Mutating a minibinder against a DUF2281 domain-containing protein

The binder covered a surface of the Ignavibacteriota DUF2281 domain-containing protein made of two helical stretches and nearby loops, rich in lysine and phenylalanine.

Target sequence: MSFRDQQKLIDELKSFERVMTPQDKDEYKMFIKRQKDDEDFDTVSMAKLKALHSRYYKTKNKSDFDKFFKPKTENQ

Starting 72-residue minibinder: QSYMDELLIKLEKIVKRLIKEGKSEDEIFEKAEKVMKIYMKEYADIENEEDRNELQAFLINQVIEDLKKLKQ

The two are predicted to dock like this:
């Protein structure tokens, strides 16, 4: 279960790699390498991976961000 | 409807054009990122850094999805 959980978190982060800070990106790359080497992560490493995942992985929709944009429809 | 819709349309058009021109994924992402930053400044008011990062990640994900779809 742990190895499969690692793979899921790493796969879900892939779309967000380009928006990571340099420090977070280096950490993410290290997790990728360790996963590729078939390493099971210890509790500390797993907590760090989960924290990285929580920081970047979002399931928000376009509507969640619309509130930040100026309205365009003047006719209503 | 908001400028968010316009931003998404512009990003899609830019990605499609660059793919047809044979640009690399890195070049496409770089151009899209510049466009995103310009339009976020003009169309949006976001003070919170976390919210700004979340929006940028959302827009990046849209660019990535377009790349996957159009490379088929």
């Amino acid at each position: 279960m742990s190895f499969r959980d690692q793979q899921k978190l790493i796969d879900e982060l892939k779309s967000f790699e380009r928006v990571m800070t340099p420090q977070d990106k280096d950490e993410y790359k290290m997790f990728i390498k360790r996963q590729k080497d078939d390493e099971d992560f210890d509790t500390v490493s797993m907590a760090k991976l989960k924290a990285l995942h929580s920081r970047y992985y979002k399931t928000k929709n376009k509507s969640d961000f619309d509130k930040f944009f100026k309205p365009k429809t003047e006719n209503q | 409807q908001s400028y968010m819709d316009e931003l998404l349309i512009k990003l899609e058009k830019i990605v499609k054009r660059l793919i047809k021109e044979g640009k690399s994924e890195d070049e496409i992402f770089e151009k899209a990122e510049k466009v995103m930053k310009i339009y976020m400044k003009e169309y949006a008011d976001i003070e919170n850094e976390e919210d700004r990062n979340e929006l940028q990640a959302f827009l990046i994900n849209q660019v990535i999805e377009d790349l996957k779809k159009l490379k088929q």

All structures and binding changes came from computation, and none was measured. Each variant was built on the incumbent, the best design so far, and compared with it.

Variant 1 changed loop glutamine 1 to serine and helix 3 asparagine 61 to histidine, in a starting design that could not be reliably placed on the target. For binding, the pair was predicted to be beneficial, and it was kept. Ser1 made a backbone hydrogen bond with target Lys72, and His61 hydrogen-bonded to target Ser15, perhaps anchoring both ends of the site.

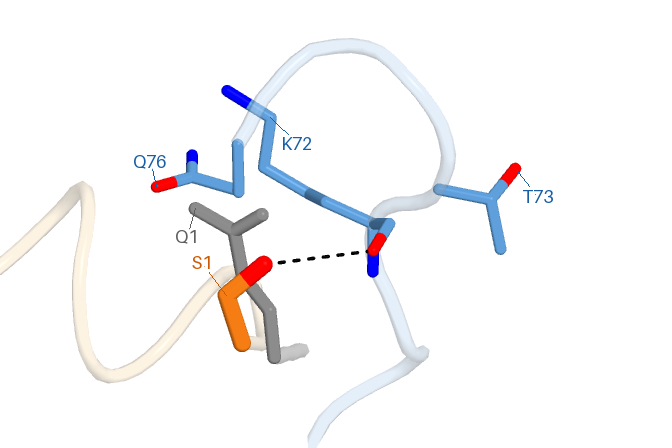
Glutamine 1 (gray) to serine (orange), with target Lys72, Thr73 and Gln76 (blue). Dashes in these pictures mark polar contacts in a single prediction; the discussion ignores those that don't recur across predictions.

Variant 2 changed two loop residues, serine 2 to asparagine and asparagine 48 to serine. Ser2 had grazed target Asp66 and Lys70 through Lys72, while Asn48 had no lasting contact. The computed binding outlook was likely neutral, and the incumbent stayed. Both replacements remained just as peripheral.

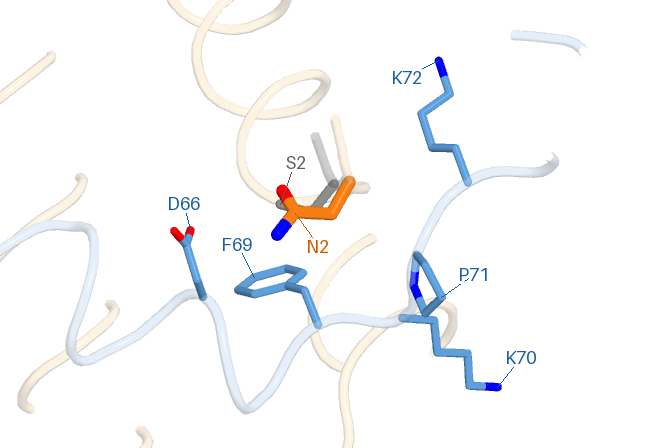
Serine 2 to asparagine, with target Asp66, Lys70 and Lys72.

Variant 3 changed methionine 4 to threonine in helix 1 and aspartate 51 to leucine in helix 3. Met4 had rested against target Lys62, Asp66 and Phe69; Asp51 had touched target Phe68 and salt-bridged Lys60. Our calculations indicated that the pair strongly disfavored complex formation. No reliable placement remained, possibly because threonine lacks methionine's reach and leucine cannot pair with lysine's charge.

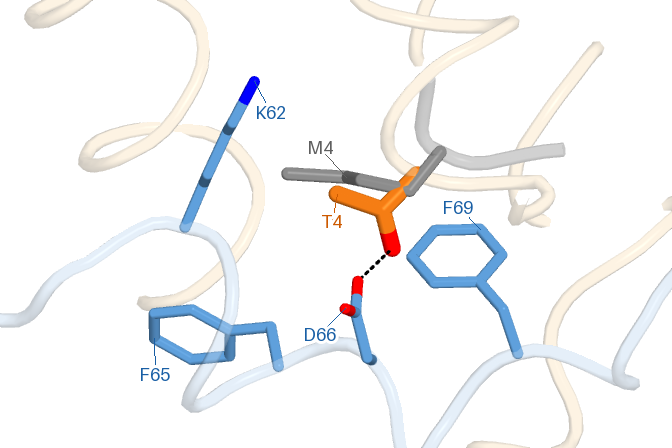
Methionine 4 to threonine, with target Lys62, Asp66 and Phe69.

Variant 4 changed tyrosine 3 to glutamate, leucine 8 to aspartate and leucine 55 to methionine. From helix 1, Tyr3 had contacted target Phe69, Lys70 and Lys72, and Leu8 target Lys62; from helix 3, Leu55 had met target Phe65 and Phe69. Much weaker binding was computed. The complex became uncertain, suggesting that added acids may not replace packing, even beside lysines.

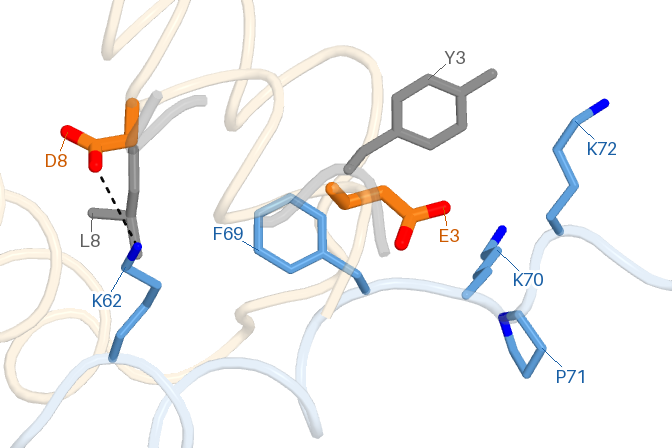
Tyrosine 3 to glutamate and leucine 8 to aspartate, with target Lys62, Phe69 and Lys70.

Variant 5 changed aspartate 5 to glutamine and aspartate 45 to tryptophan. Asp5, in helix 1, had salt-bridged target Lys62 close to the like-charged Asp66; loop residue Asp45 had bonded backbone to backbone with target Phe68. The pair rendered the binder far less potent in the model. No dependable arrangement emerged, perhaps owing to the lost charge or tryptophan's bulk.

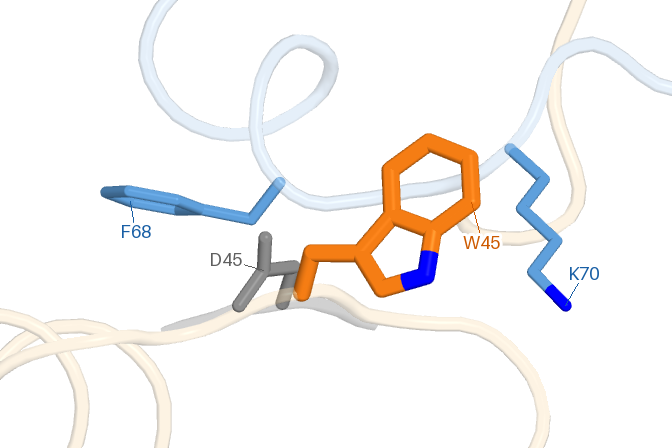
Aspartate 45 to tryptophan, with target Phe68 and Lys70.

Variant 6 changed phenylalanine 29 to leucine in helix 2 and phenylalanine 58 to tyrosine in helix 3. Phe29 had leaned on target Arg18, and Phe58 on target Asn61, Lys62 and Phe65. For predicted binding, the pair was harmful. Leu29 only grazed target Ser15 and Arg18, Tyr58 traded target Asn61 for Lys60, and binder His61 lost its hydrogen bond. The added hydroxyl may have shifted helix 3.

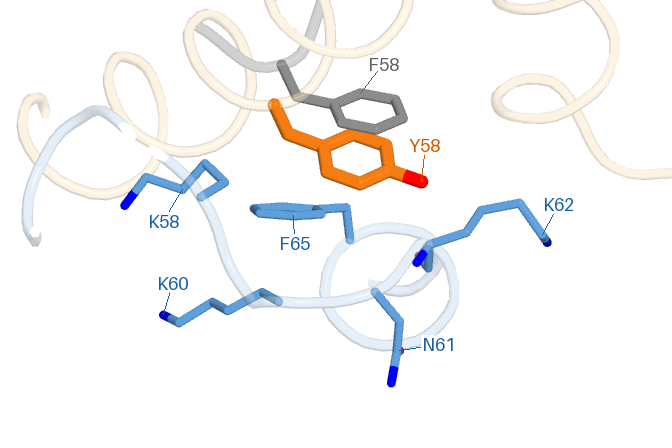
Phenylalanine 58 to tyrosine, with target Lys60, Asn61, Lys62 and Phe65.

Variant 7 changed serine 2 to asparagine, phenylalanine 29 to leucine and isoleucine 60 to threonine. Ser2 had been peripheral, Phe29 had met target Arg18, and Ile60, in helix 3, target Ser15 and Arg18. The computed binding outlook was likely positive, and all three were kept. Asn2 hydrogen-bonded to target Asp66, Leu29 made little contact, Thr60 retained target Ser15, and binder Met4 gained target Phe65. Only the threonine was previously untried, and it may suit its small polar neighbor, but its effect was not isolated.

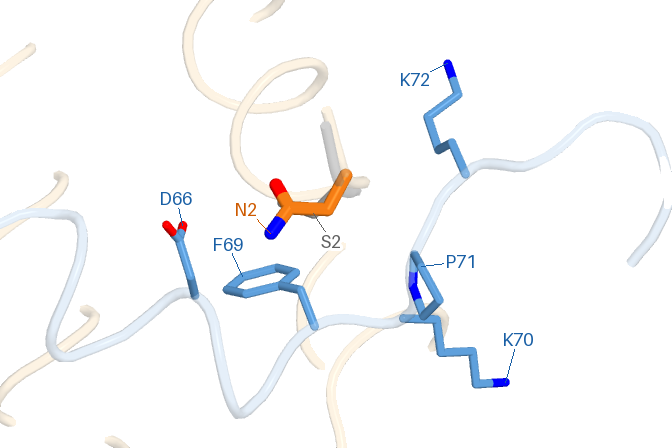
Serine 2 to asparagine, with target Asp66, Lys70 and Lys72.

Variant 8 changed asparagine 2 to tyrosine and threonine 60 to glutamate, whose target partners had been Asp66 and Ser15, respectively. Our calculations indicated that complex formation was strongly disfavored. Tyr2 lay against target Lys72 and Glu60 salt-bridged target Arg18. Losses may have outweighed that bridge: the Asn2 hydrogen bond, binder Tyr3's backbone bond with target Lys70, and binder Glu6's bridge to target Lys72.

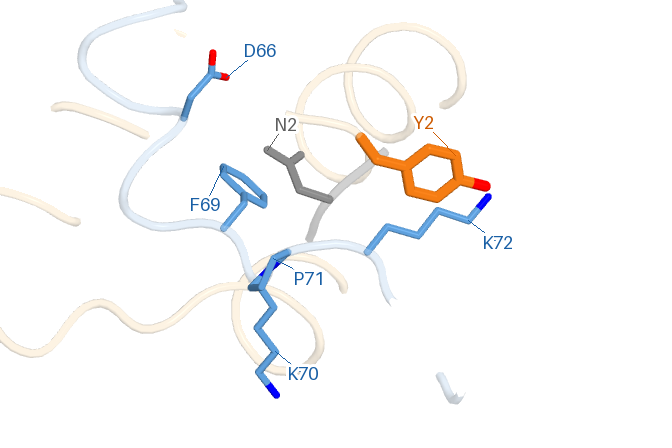
Asparagine 2 to tyrosine, with target Asp66 and Lys72.

Variant 9 changed glutamate 54 to isoleucine and phenylalanine 58 to valine, both in helix 3. Glu54 had salt-bridged target Lys60 and touched Lys58 and Phe65; Phe58 had covered target Asn61, Lys62 and Phe65. Computed binding was much weaker. The binder could no longer be placed reliably, plausibly because two branched side chains supplied neither the charge nor the aromatic surface.

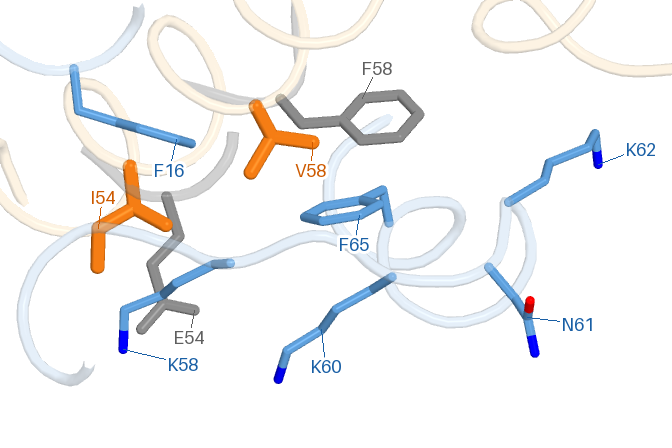
Glutamate 54 to isoleucine and phenylalanine 58 to valine, with target Lys60, Lys62 and Phe65.

Variant 10 changed tyrosine 3 to glutamate and, in helix 3, glutamine 56 to valine and alanine 57 to valine. Tyr3 had contacted target Lys70 and Lys72, Gln56 target Val19, and Ala57 target Phe16. The mutations rendered the binder far less potent in the prediction. Glu3 kept the Lys70 backbone bond but lost Lys72, Val56 retained Val19, and Val57 added target Tyr56. Binder Glu33 lost its bridge to target Arg18. The missing ring, or valine's poor fit in helices, could be responsible.

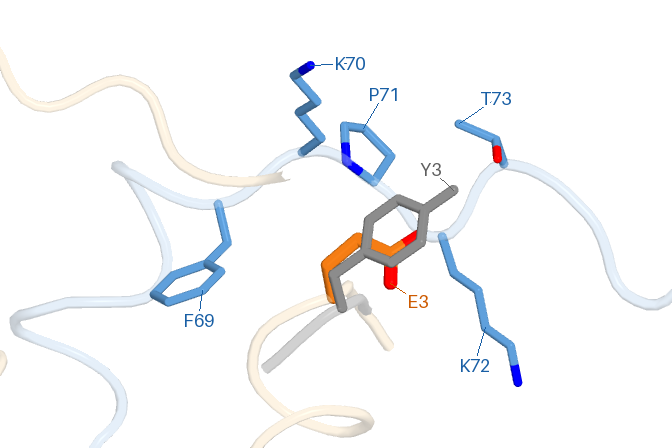
Tyrosine 3 to glutamate, with target Lys70 and Lys72.

Variant 11 changed asparagine 2 to leucine and leucine 55 to isoleucine. Asn2 had bonded to target Asp66, and Leu55 had touched target Phe65 and Phe69. For binding, the pair was predicted to be very harmful. Leu2 met target Lys72, and Ile55 exchanged target Phe69 for Phe68. Binder Tyr3 lost its backbone bond, as in variant 8, hinting that hydrophobic residues at position 2 rearranged the amino terminus.

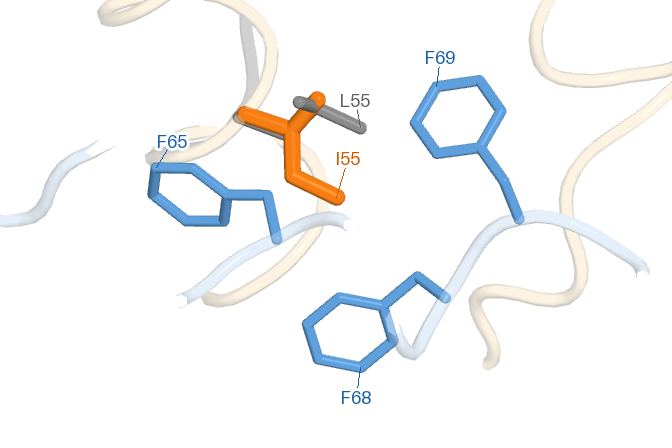
Leucine 55 to isoleucine, with target Phe65, Phe68 and Phe69.

Variant 12 changed aspartate 51 to isoleucine and asparagine 53 to arginine, helix 3 residues that had touched target Phe68 and Val19, respectively. The modelled binding outlook was likely negative. Ile51 kept Phe68, while Arg53 bonded to Val19's backbone and reached target Thr21. Binder His61's bond to target Ser15 and Ile64's contact with target Lys14 disappeared, perhaps outweighing the gains.

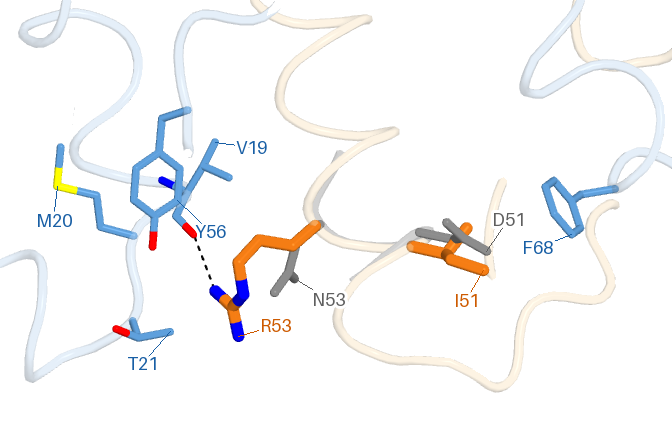
Aspartate 51 to isoleucine and asparagine 53 to arginine, with target Val19, Thr21 and Phe68.

Variant 13 changed asparagine 2 to glutamine, leucine 29 to alanine and isoleucine 64 to valine. Asn2 had bonded to target Asp66, Leu29 had brushed target Lys14 and Arg18, and Ile64, in helix 3, had rested on Lys14. Our calculations indicated that the trio strongly disfavored complex formation. With no trustworthy complex to inspect, the cause remained unclear.

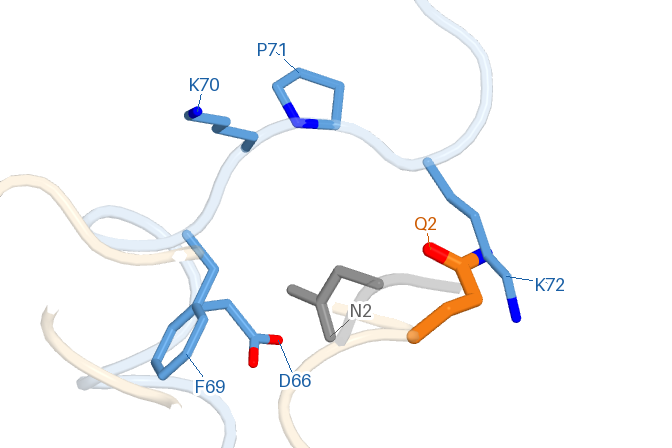
Asparagine 2 to glutamine, with target Asp66 and Lys72.

Variant 14 changed glutamate 30 to aspartate and isoleucine 64 to leucine. Glu30, in helix 2, had scarcely reached target Arg18, and Ile64 had contacted target Lys14. Tighter binding was computed, and this became the incumbent. Asp30 salt-bridged Arg18, Leu64 kept Lys14, and binder Glu25 gained a bridge to that lysine. Together, these conservative changes probably aligned the binder's acids better with the basic helix.

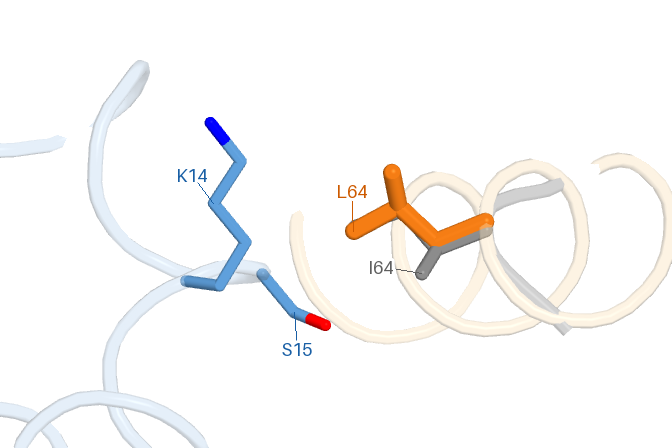
Isoleucine 64 to leucine, with target Lys14 and Ser15.

Variant 15 changed loop alanine 44 to glycine and aspartate 51 to isoleucine, residues that had met target Phe69 and Phe68, respectively. The pair was predicted to render the binder far less potent. Ile51 kept Phe68, but Gly44 only skimmed the two rings, and binder Glu25 lost its bridge. Glycine may have loosened the loop, though Ile51 had also appeared in an earlier setback.

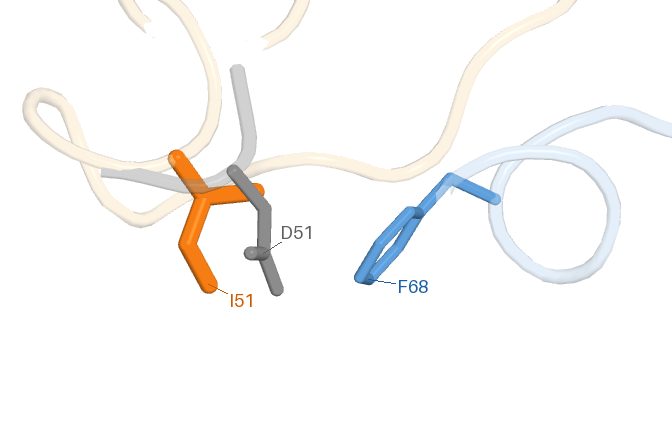
Aspartate 51 to isoleucine, with target Phe68.

Variant 16 changed methionine 4 to leucine and asparagine 53 to arginine. Met4 had touched target Lys62, Phe65 and Phe69, and Asn53 target Val19. For modelled binding, the pair was very harmful. Leu4 kept the same partners, and Arg53 again bonded to Val19's backbone. Binder Glu25 lost its bridge and binder Glu42 its backbone hydrogen bond to target Lys70, suggesting a wider shift in fit.

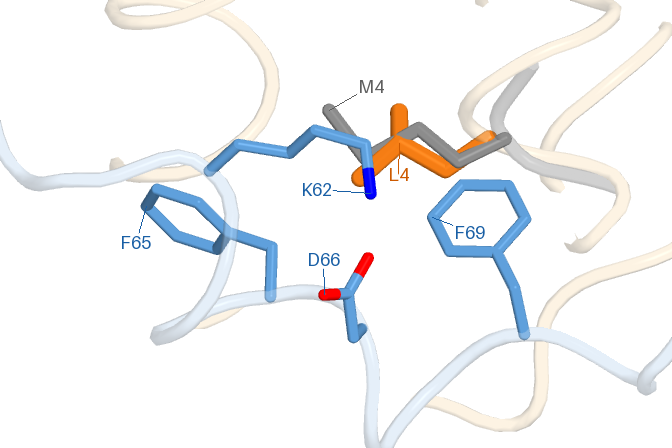
Methionine 4 to leucine, with target Lys62, Phe65 and Phe69.

The best design was variant 14, predicted to bind far better than the start, with a confidently modelled interface. It carried the new residues Ser1, Asn2, Leu29, Asp30, Thr60, His61 and Leu64.

Final sequence: SNYMDELLIKLEKIVKRLIKEGKSEDEILDKAEKVMKIYMKEYADIENEEDRNELQAFLTHQVLEDLKKLKQ

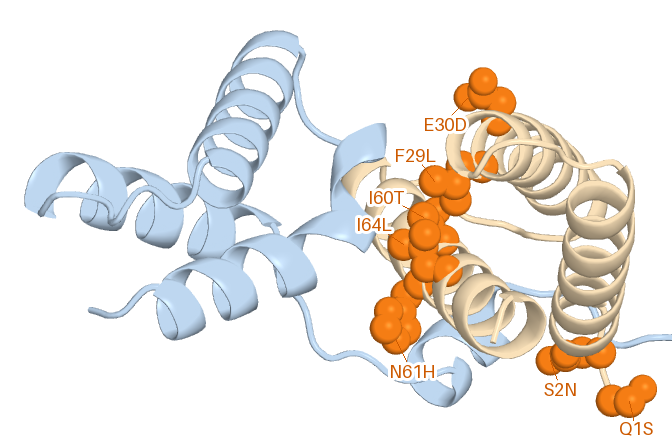
The final complex, with the target pale blue, the binder pale orange and side chains differing from the start as orange spheres.

The predictions favored hydrophobic cover for target Phe65, Phe68 and Phe69, supplied by binder Met4, Leu7, Ala44, Ile46, Leu55 and Phe58. Backbone hydrogen bonds from binder Tyr3, Tyr43 and Asp45 held the same stretch. Around it they favored well-placed acids, with binder Asp5, Glu6, Glu25 and Glu54 pairing with target Lys62, Lys72, Lys14 and Lys60, respectively, and binder Asp30 and Glu33 with target Arg18. Polar side chains suited the edges: binder Asn2 beside target Asp66, and Thr60 and His61 beside target Ser15.

The predictions disfavored variants that trimmed side chains facing the phenylalanines, replaced binder Tyr3 or Leu8 with acids, or removed interface carboxylates. The same held for hydrophobic residues at binder position 2, arginine at 53 and valines in helix 3. Because every variant combined mutations, these preferences remained inferences about individual positions.